Scientist: The target is the bacterial UPF0235 protein ENK20_03935: MAAGASWCRWEDGDLLVQVRVQPRARHDAIEGVRAGRLLVRVTAPPAEGRANAAVARLLARACGVAPSRVELVRGAGGREKTLRVRGARRLPWEGGPA

The starting antibody Fv is: VH: QVQLQESGPGLVKPSETLSLTCTVSGGSISSSSYFWGWIRQPPGKGLEWIGSIYFRGVTDYNPSLKSRVTISVDTSKNQFSLKMNSMTAADTAVYYCARGDNVTSGSGIYYDYDFFAYWGQGTLVTVSS VL: QSALTQPPSVSGAPGQRVAISCTGSSADIGVDNGVHWYQQLPRTAPKLLIYGNNKRPSGVPDRFSGSQSGTSASLVITGLQPEDEADYFCQSRDYDGYHQVFGTGTKVTVL

Backbone model:
């Protein structure tokens, strides 16, 4: 199993992405893979819903899709989350599964 | 060096379906680094994007054409194709295939650019009775 | 799909500077979208000239430069040469639908 596969995988044409979120960052950014998760920074506060929405928008941009194609499937209340991206046009980071 | 070549009929009757194929050489059509597009240009007029196909078969189409356009890939022949139904005289144009780059920064600076780096020579399709 | 607006033509003498504008809505230009430029010589396919607002592919002379500000982008040709006589198209991607959009095209005439 390749190292990139631990942070994301394909499921029936959808991309499932394991992230770790840092809220209240200075910039929205994708920072790379650490400990099997894509490190994601968002400016939004950790208040319920706002950080989650910001993460979804950032991931959507990185995958080349509208935000409505990204949904949170696990981890709504924690910093470790799983998101599903429908119709990803590209991977959000290097080293993901082809 | 990647090269793209359009092939297909130069004459289509009104109401019929246009079928074009783009053969890619010097690179793999299944690479996740690239996407593949069809663009047309009526004689003496501007460029109109028809649609694109991304890695793993994800498609995106010009909304004004979407109801009659299908783009597909044949990885065994290193080709992608355009089908356009219900052709009319307004569809007379030079049809180009092109390769685009999927660009994602790995340095924390994000580029979200979809541009067409390499183009075929184009093929004229005339719609006439 | 609407087109980006470009002037129909611009002209200049050899050695002069010409600028081509490309204007769109805020959904087309200025929100995380790059503007790309293509040169189309007579009876040839378009060729990528500028990508990502201001980046030149290998082999494109540095007399071609691009910029973007607000909902407008610009292609500048300095030191205009006879072989620069061509049609020029801008292209972006709309933010809402992620669809490609081309500009209306500009004919550059070298006097």
């Amino acid at each position: 199993m390749a190292a990139g596969a631990s942070w994301c995988r394909w499921e029936d044409g959808d991309l499932l992405v394991q992230v770790r979120v840092q809220p209240r960052a200075r910039h929205d950014a994708i920072e790379g893979v650490r400990a099997g998760r894509l490190l994601v920074r968002v400016t939004a506060p950790p208040a319920e819903g706002r950080a989650n929405a910001a993460v979804a928008r950032l991931l959507a941009r990185a995958c080349g899709v509208a935000p409505s194609r990204v949904e949170l499937v696990r981890g709504a209340g924690g910093r470790e989350k799983t998101l599903r991206v429908r119709g990803a046009r590209r991977l959000p980071w290097e080293g993901g599964p082809a | 060096q990647v090269q793209l070549q359009e092939s297909g009929p130069g004459l289509v009757k009104p109401s019929e379906t246009l079928s074009l194929t783009c053969t890619v050489s010097g690179g793999s059509i299944s690479s996740s680094s690239y996407f593949w597009g069809w663009i047309r240009q009526p004689p003496g007029k501007g460029l109109e994007w028809i649609g694109s196909i991304y890695f793993r078969g994800v498609t995106d189409y010009n909304p004004s054409l979407k109801s009659r356009v299908t783009i597909s890939v044949d990885t065994s022949k290193n080709q992608f194709s355009l089908k356009m139904n219900s052709m009319t005289a307004a569809d007379t144009a030079v049809y180009y295939c092109a390769r685009g780059d999927n660009v994602t920064s790995g340095s924390g600076i994000y580029y979200d650019y979809d541009f067409f780096a390499y183009w075929g020579q184009g093929t004229l399709v005339t719609v006439s009775s | 799909q609407s087109a980006l607006t470009q002037p129909p033509s611009v002209s200049g003498a050899p050695g002069q500077r010409v600028a081509i504008s490309c204007t769109g809505s805020s959904a087309d230009i200025g929100v995380d979208n790059g503007v790309h430029w293509y040169q189309q010589l007579p009876r040839t396919a378009p060729k990528l000239l500028i990508y990502g607002n201001n980046k030149r592919p290998s082999g494109v002379p540095d007399r071609f430069s691009g910029s973007q500000s607000g909902t407008s982008a610009s292609l500048v040709i300095t030191g205009l040469q006879p072989e620069d006589e061509a049609d020029y198209f801008c292209q972006s991607r709309d933010y809402d639908g992620y669809h490609q959009v081309f500009g209306t095209g500009t004919k550059v005439t070298v006097l």

Colleague: All structures and binding outcomes here are computed predictions, not measurements.

Scientist: Numbering each chain sequentially, what does R to Y at position 56 of VH do?

Colleague: It ranks far lower than the start, which stays the reference. This CDR-H2 arginine lies against target W10 and hydrogen-bonds to the backbone of target A98. With tyrosine, no reliable binding pose emerges, so its ring appears a poor stand-in for the long, flexible arginine.

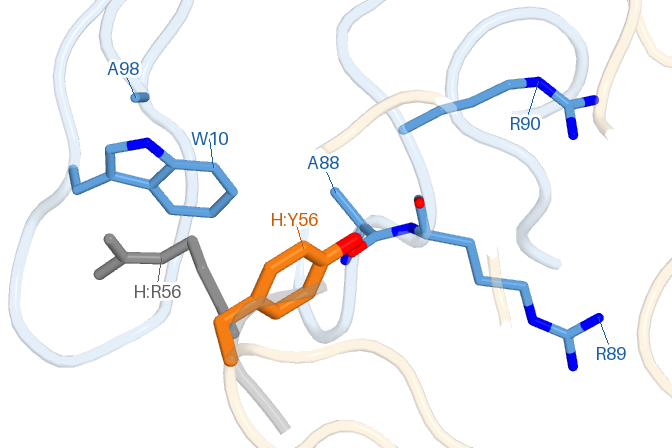
VH R (gray) to Y (orange) at position 56, overlaid on the earlier pose, with target W10 and A98 in blue. Only one of the repeated predictions is pictured each time, with dashes for its possible hydrogen bonds; the discussion ignores those that don't recur across predictions.

Scientist: And Y to Q at position 98 of VL?

Colleague: That is predicted to bind better and becomes the reference. This CDR-L3 position keeps its backbone hydrogen bond to target R89, while its packing moves from target G64 to that arginine. VH Y113 also gains contact with target A62 and R90, which may offset VH D112 losing its salt bridge to target R90.

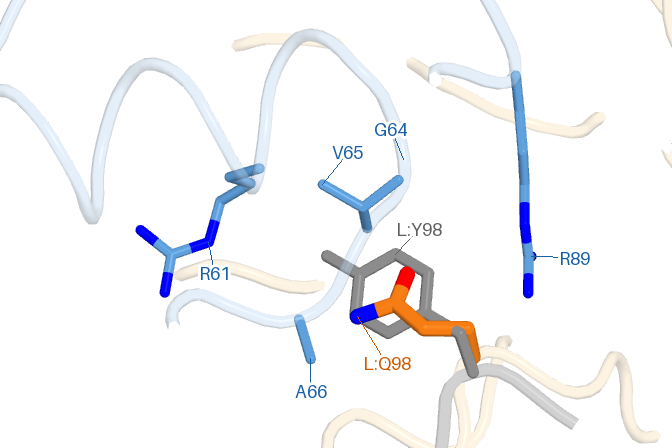
VL Y to Q at position 98, with target G64 and R89.

Scientist: What about V to A at position 31 of VL?

Colleague: It ranks about the same and is not kept. Neither side chain at this CDR-L1 position holds a contact with the target.

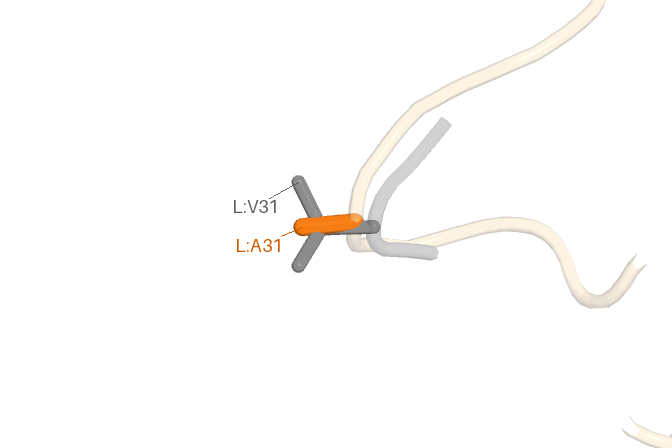
VL V to A at position 31, with no target residue close enough to show.

Scientist: How does Y to N at position 111 of VH fare?

Colleague: It ranks worse. Neither version of this CDR-H3 residue touches the target steadily, so the effect is probably indirect. VH Y110 gains contact with target L58 and R61, while VL Q98 loses its backbone hydrogen bond to target R89.

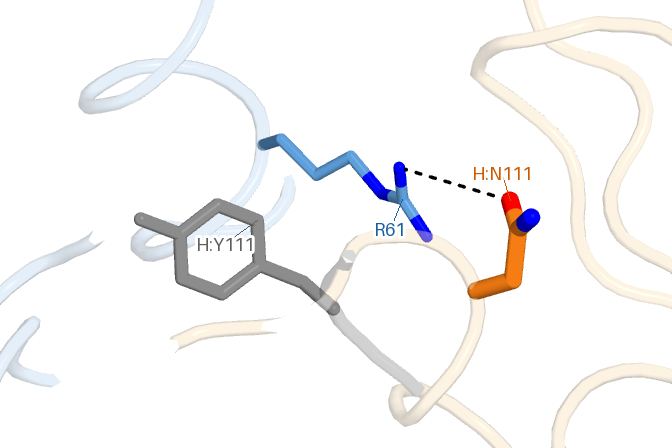
VH Y to N at position 111, the old binder overlaid on the new pose, with target R61.

Scientist: The next trial combines VH substitutions: F to L at position 55, T to I at 104 and D to G at 112.

Colleague: Together they are expected to hurt. VH L55 keeps the ring's contacts with target W10, R90 and L91, but meets target R89 backbone to backbone. VH I104 still touches target W93, and the VH G112 backbone bonds to target R90. The pose shifts, with VH Y110 reaching target I30 and A62 as VH Y113 lets go. No single substitution can be blamed.

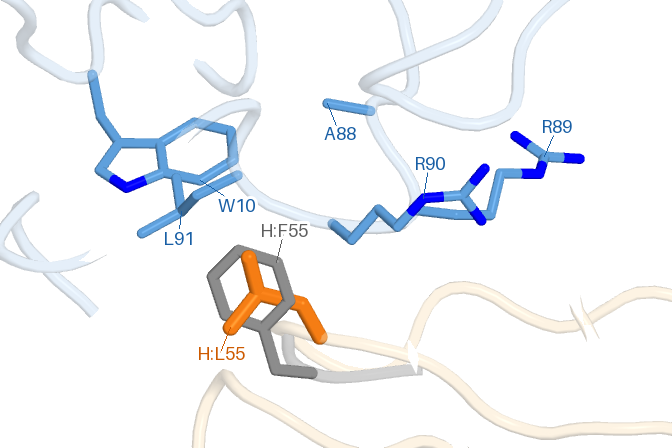
VH F to L at position 55, with target W10, R89, R90 and L91.

Scientist: What happens with D to N at position 114 of VH?

Colleague: The design ranks lower. This CDR-H3 aspartate forms a salt bridge with target R90, which the similarly sized but neutral asparagine only grazes. Other contacts rearrange too, but the lost charge is the likely cause.

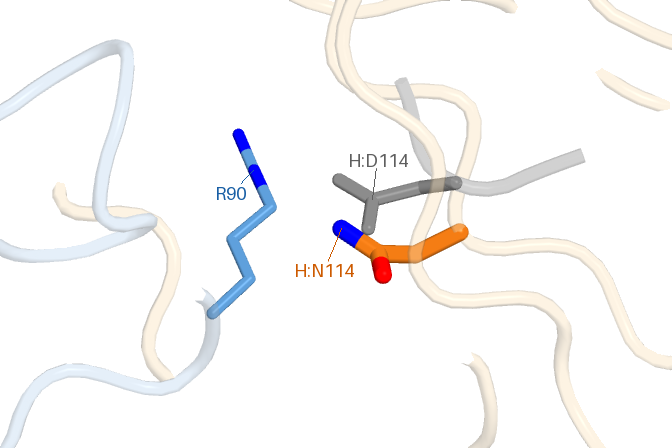
VH D to N at position 114, with target R90.

Scientist: And R to Y at position 56 of VH, now on the reference carrying VL Q98?

Colleague: Again it ranks far worse. Arginine's contacts with target W10 and A98 give way to a complex that cannot be placed with confidence.

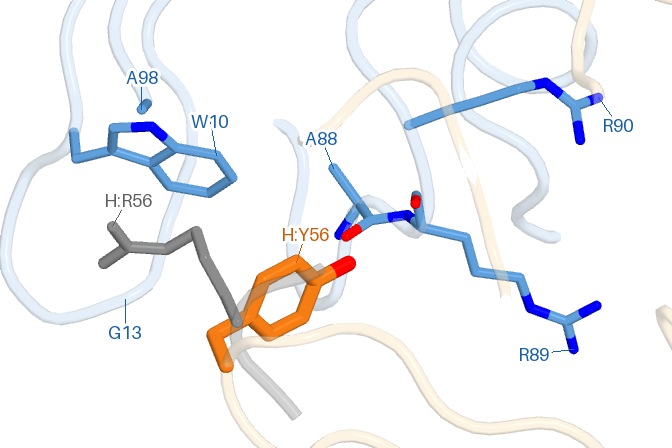
VH R to Y at position 56, overlaid on the earlier pose, with target W10, G13 and A98.

Scientist: What about R to G at position 56 and Y to G at 113 in VH, plus Y to W at 95 in VL?

Colleague: That is predicted to bind far worse. The glycines strip away the VH arginine's reach to target W10 and A98 and the VH tyrosine's packing against target A62 and R90. VL Y95 has no stable contact to lose. The new pose is unreliable, and the effects cannot be separated.

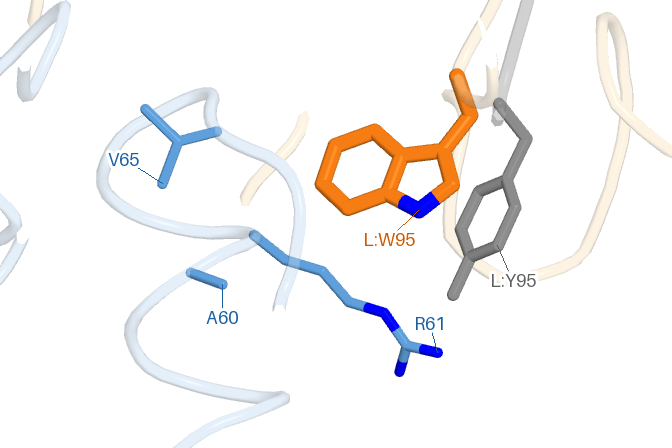
VL Y to W at position 95, with target A60, R61 and V65.

Scientist: How about D to K at position 60 of VH?

Colleague: It is expected to hurt greatly. This CDR-H2 aspartate makes a salt bridge with target R89. Lysine leaves no dependable pose, plausibly because it sets one positive charge against another.

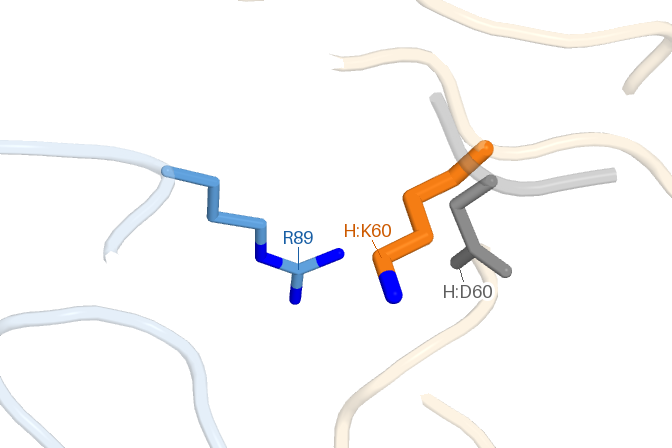
VH D to K at position 60, with target R89.

Scientist: Next, in VH, come R to I at position 56, T to Y at 104 and I to Y at 109.

Colleague: They rank about level with the reference, which stands. VH I56 still touches target W10 but loses the bond to target A98. In CDR-H3, VH Y104 keeps target W93 and adds target P92 and a hydrogen bond to the target L91 backbone, while VH Y109 meets target H27. Gains and losses may cancel.

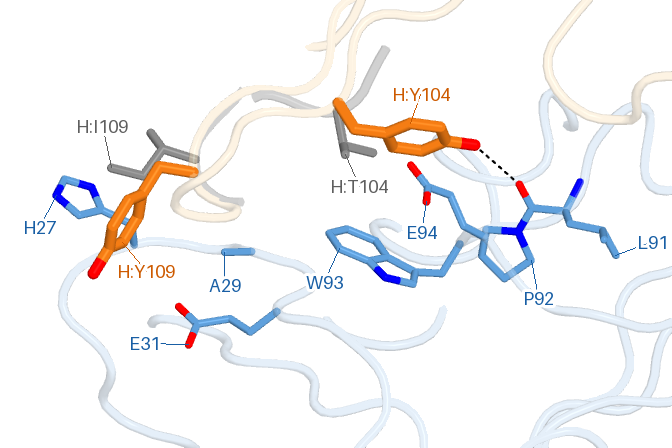
VH T to Y at position 104 and I to Y at 109, with target H27, L91, P92 and W93.

Scientist: And Y to F at position 54 of VH?

Colleague: The ranking hardly moves, so tyrosine stays. Both rings rest against target R89, suggesting the hydroxyl adds little.

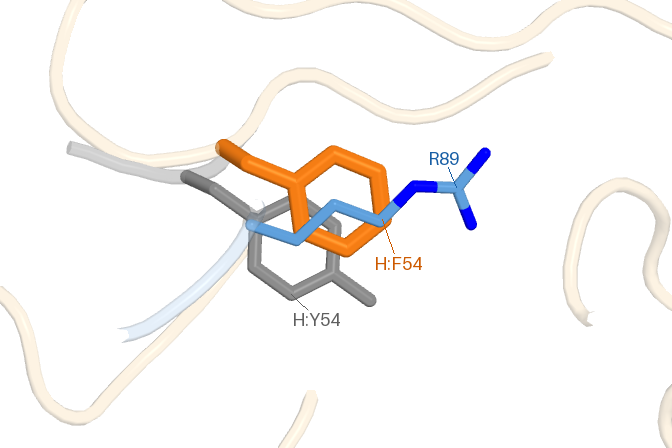
VH Y to F at position 54, with target R89.

Scientist: What about T to I at position 104, G to H at 108 and D to G at 112, all in VH?

Colleague: This trial ranks higher and becomes the reference. VH G112 replaces an unengaged aspartate and hydrogen-bonds through its backbone to target R90. VH H108 only brushes target D28 through E31, and VH I104 loses threonine's contact with target W93. VL R93 gains a bond to the target G64 backbone, while VH Y113 disengages. CDR-H3 may settle more favorably, but no substitution earns the credit alone.

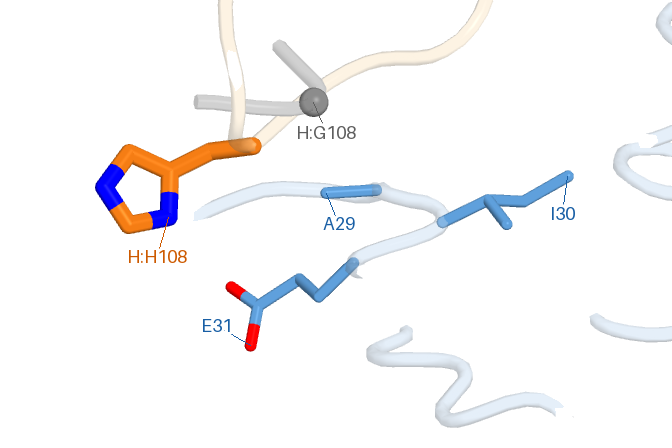
VH G to H at position 108, with target A29, I30 and E31.

Scientist: How does V to I at position 58 of VH do?

Colleague: It is expected to help and joins the reference. Valine touches target R89; isoleucine, one carbon larger, also reaches target G87, probably filling spare room beside CDR-H2. VL D32 gives up a backbone hydrogen bond to target R61.

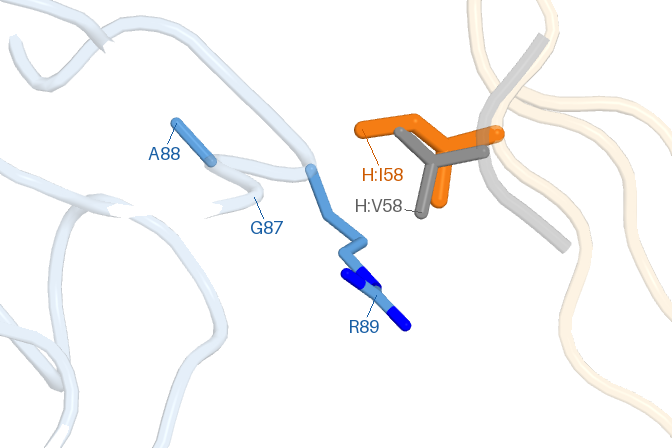
VH V to I at position 58, with target G87 and R89.

Scientist: And, in VH, F to L at position 55, S to D at 105 and D to A at 114?

Colleague: That set ranks worse. VH L55 keeps target W10 and picks up target R89, but loses target R90, L91 and A98. VH D105 loses serine's faint touch on target W93, and VH A114 cannot form the salt bridge to target R90. Any of these could contribute.

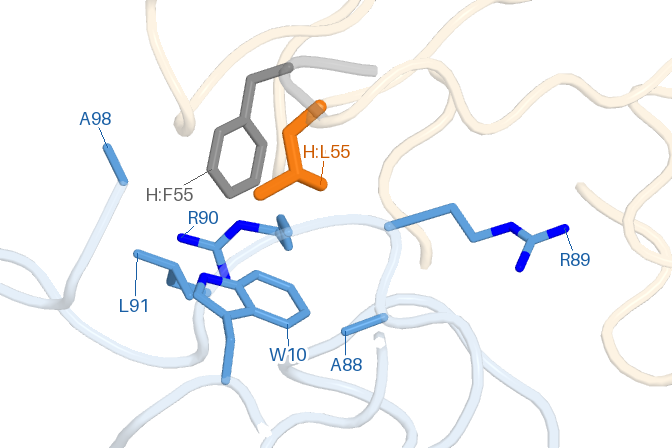
VH F to L at position 55, with target W10, R89, R90, L91 and A98.

Scientist: What does D to A at position 114 of VH do alone?

Colleague: It is predicted to bind far worse. Target R90 loses both its salt bridge and its bond to the VH G112 backbone. As with asparagine, the missing negative charge seems responsible. The contacts do not explain why the previous combination suffers less.

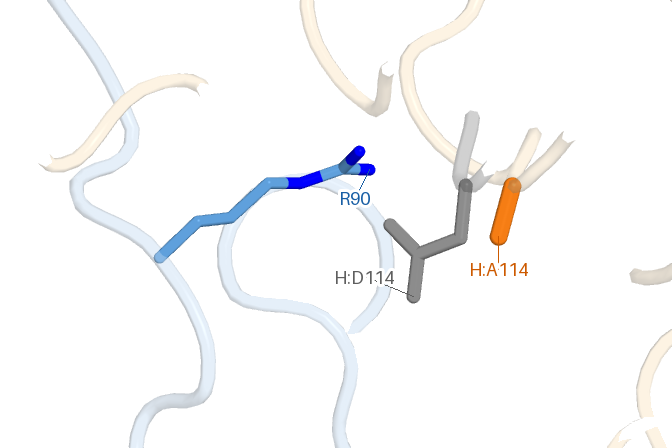
VH D to A at position 114, with target R90.

Scientist: And R to I at position 56 of VH alone?

Colleague: It ranks far lower. Isoleucine's side chain cannot supply arginine's hydrogen bond to target A98, and no trustworthy pose results. Its earlier tolerance may reflect compensation by VH Y104 and Y109, though the reference also differs.

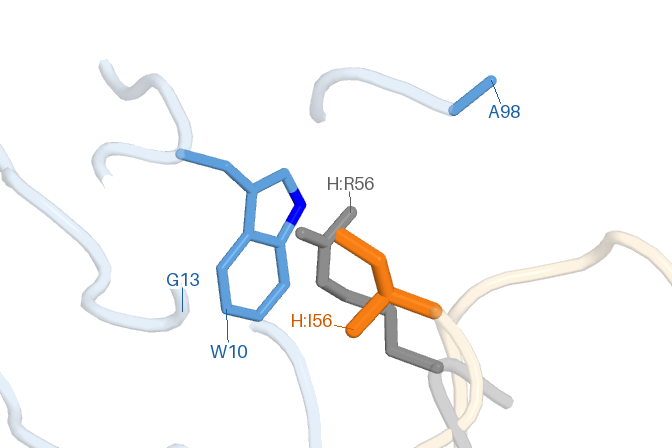
VH R to I at position 56, with target W10, G13 and A98.

Scientist: Which design is best overall?

Colleague: The one with Y to Q at position 98 of VL and, in VH, V to I at 58, T to I at 104, G to H at 108 and D to G at 112. It ranks far higher than the start, with moderate confidence in its predicted interface. Its sequence is: VH: QVQLQESGPGLVKPSETLSLTCTVSGGSISSSSYFWGWIRQPPGKGLEWIGSIYFRGITDYNPSLKSRVTISVDTSKNQFSLKMNSMTAADTAVYYCARGDNVISGSHIYYGYDFFAYWGQGTLVTVSS VL: QSALTQPPSVSGAPGQRVAISCTGSSADIGVDNGVHWYQQLPRTAPKLLIYGNNKRPSGVPDRFSGSQSGTSASLVITGLQPEDEADYFCQSRDYDGQHQVFGTGTKVTVL

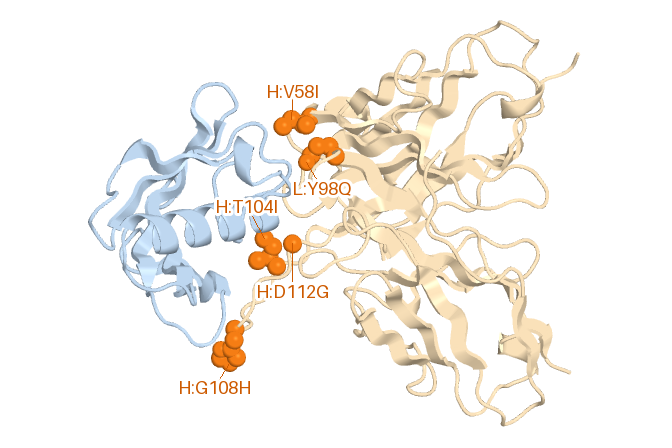
The final complex, with the target pale blue, the binder pale orange and substituted side chains as orange spheres.

Scientist: What does this target want from a binder?

Colleague: The predictions favor acids facing its arginines: VH D60 for target R89 and VH D114 for target R90. VL D32, never varied, similarly pairs with target R57 and R61.

Around the target loop from G87 to W93, they favor close packing: an aromatic ring at VH 54, isoleucine at VH 58, glutamine at VL 98 and probably phenylalanine at VH 55. VH 56 does best as arginine, spanning target W10 and A98. The CDR-H3 substitutions are supported only as a set; in the final model, VH I104 rests on target P92 and W93, and VH G112 bonds to target R90.

The predictions argue against reversing the charge at VH 60, neutralizing VH 114, or replacing VH R56 without compensating contacts.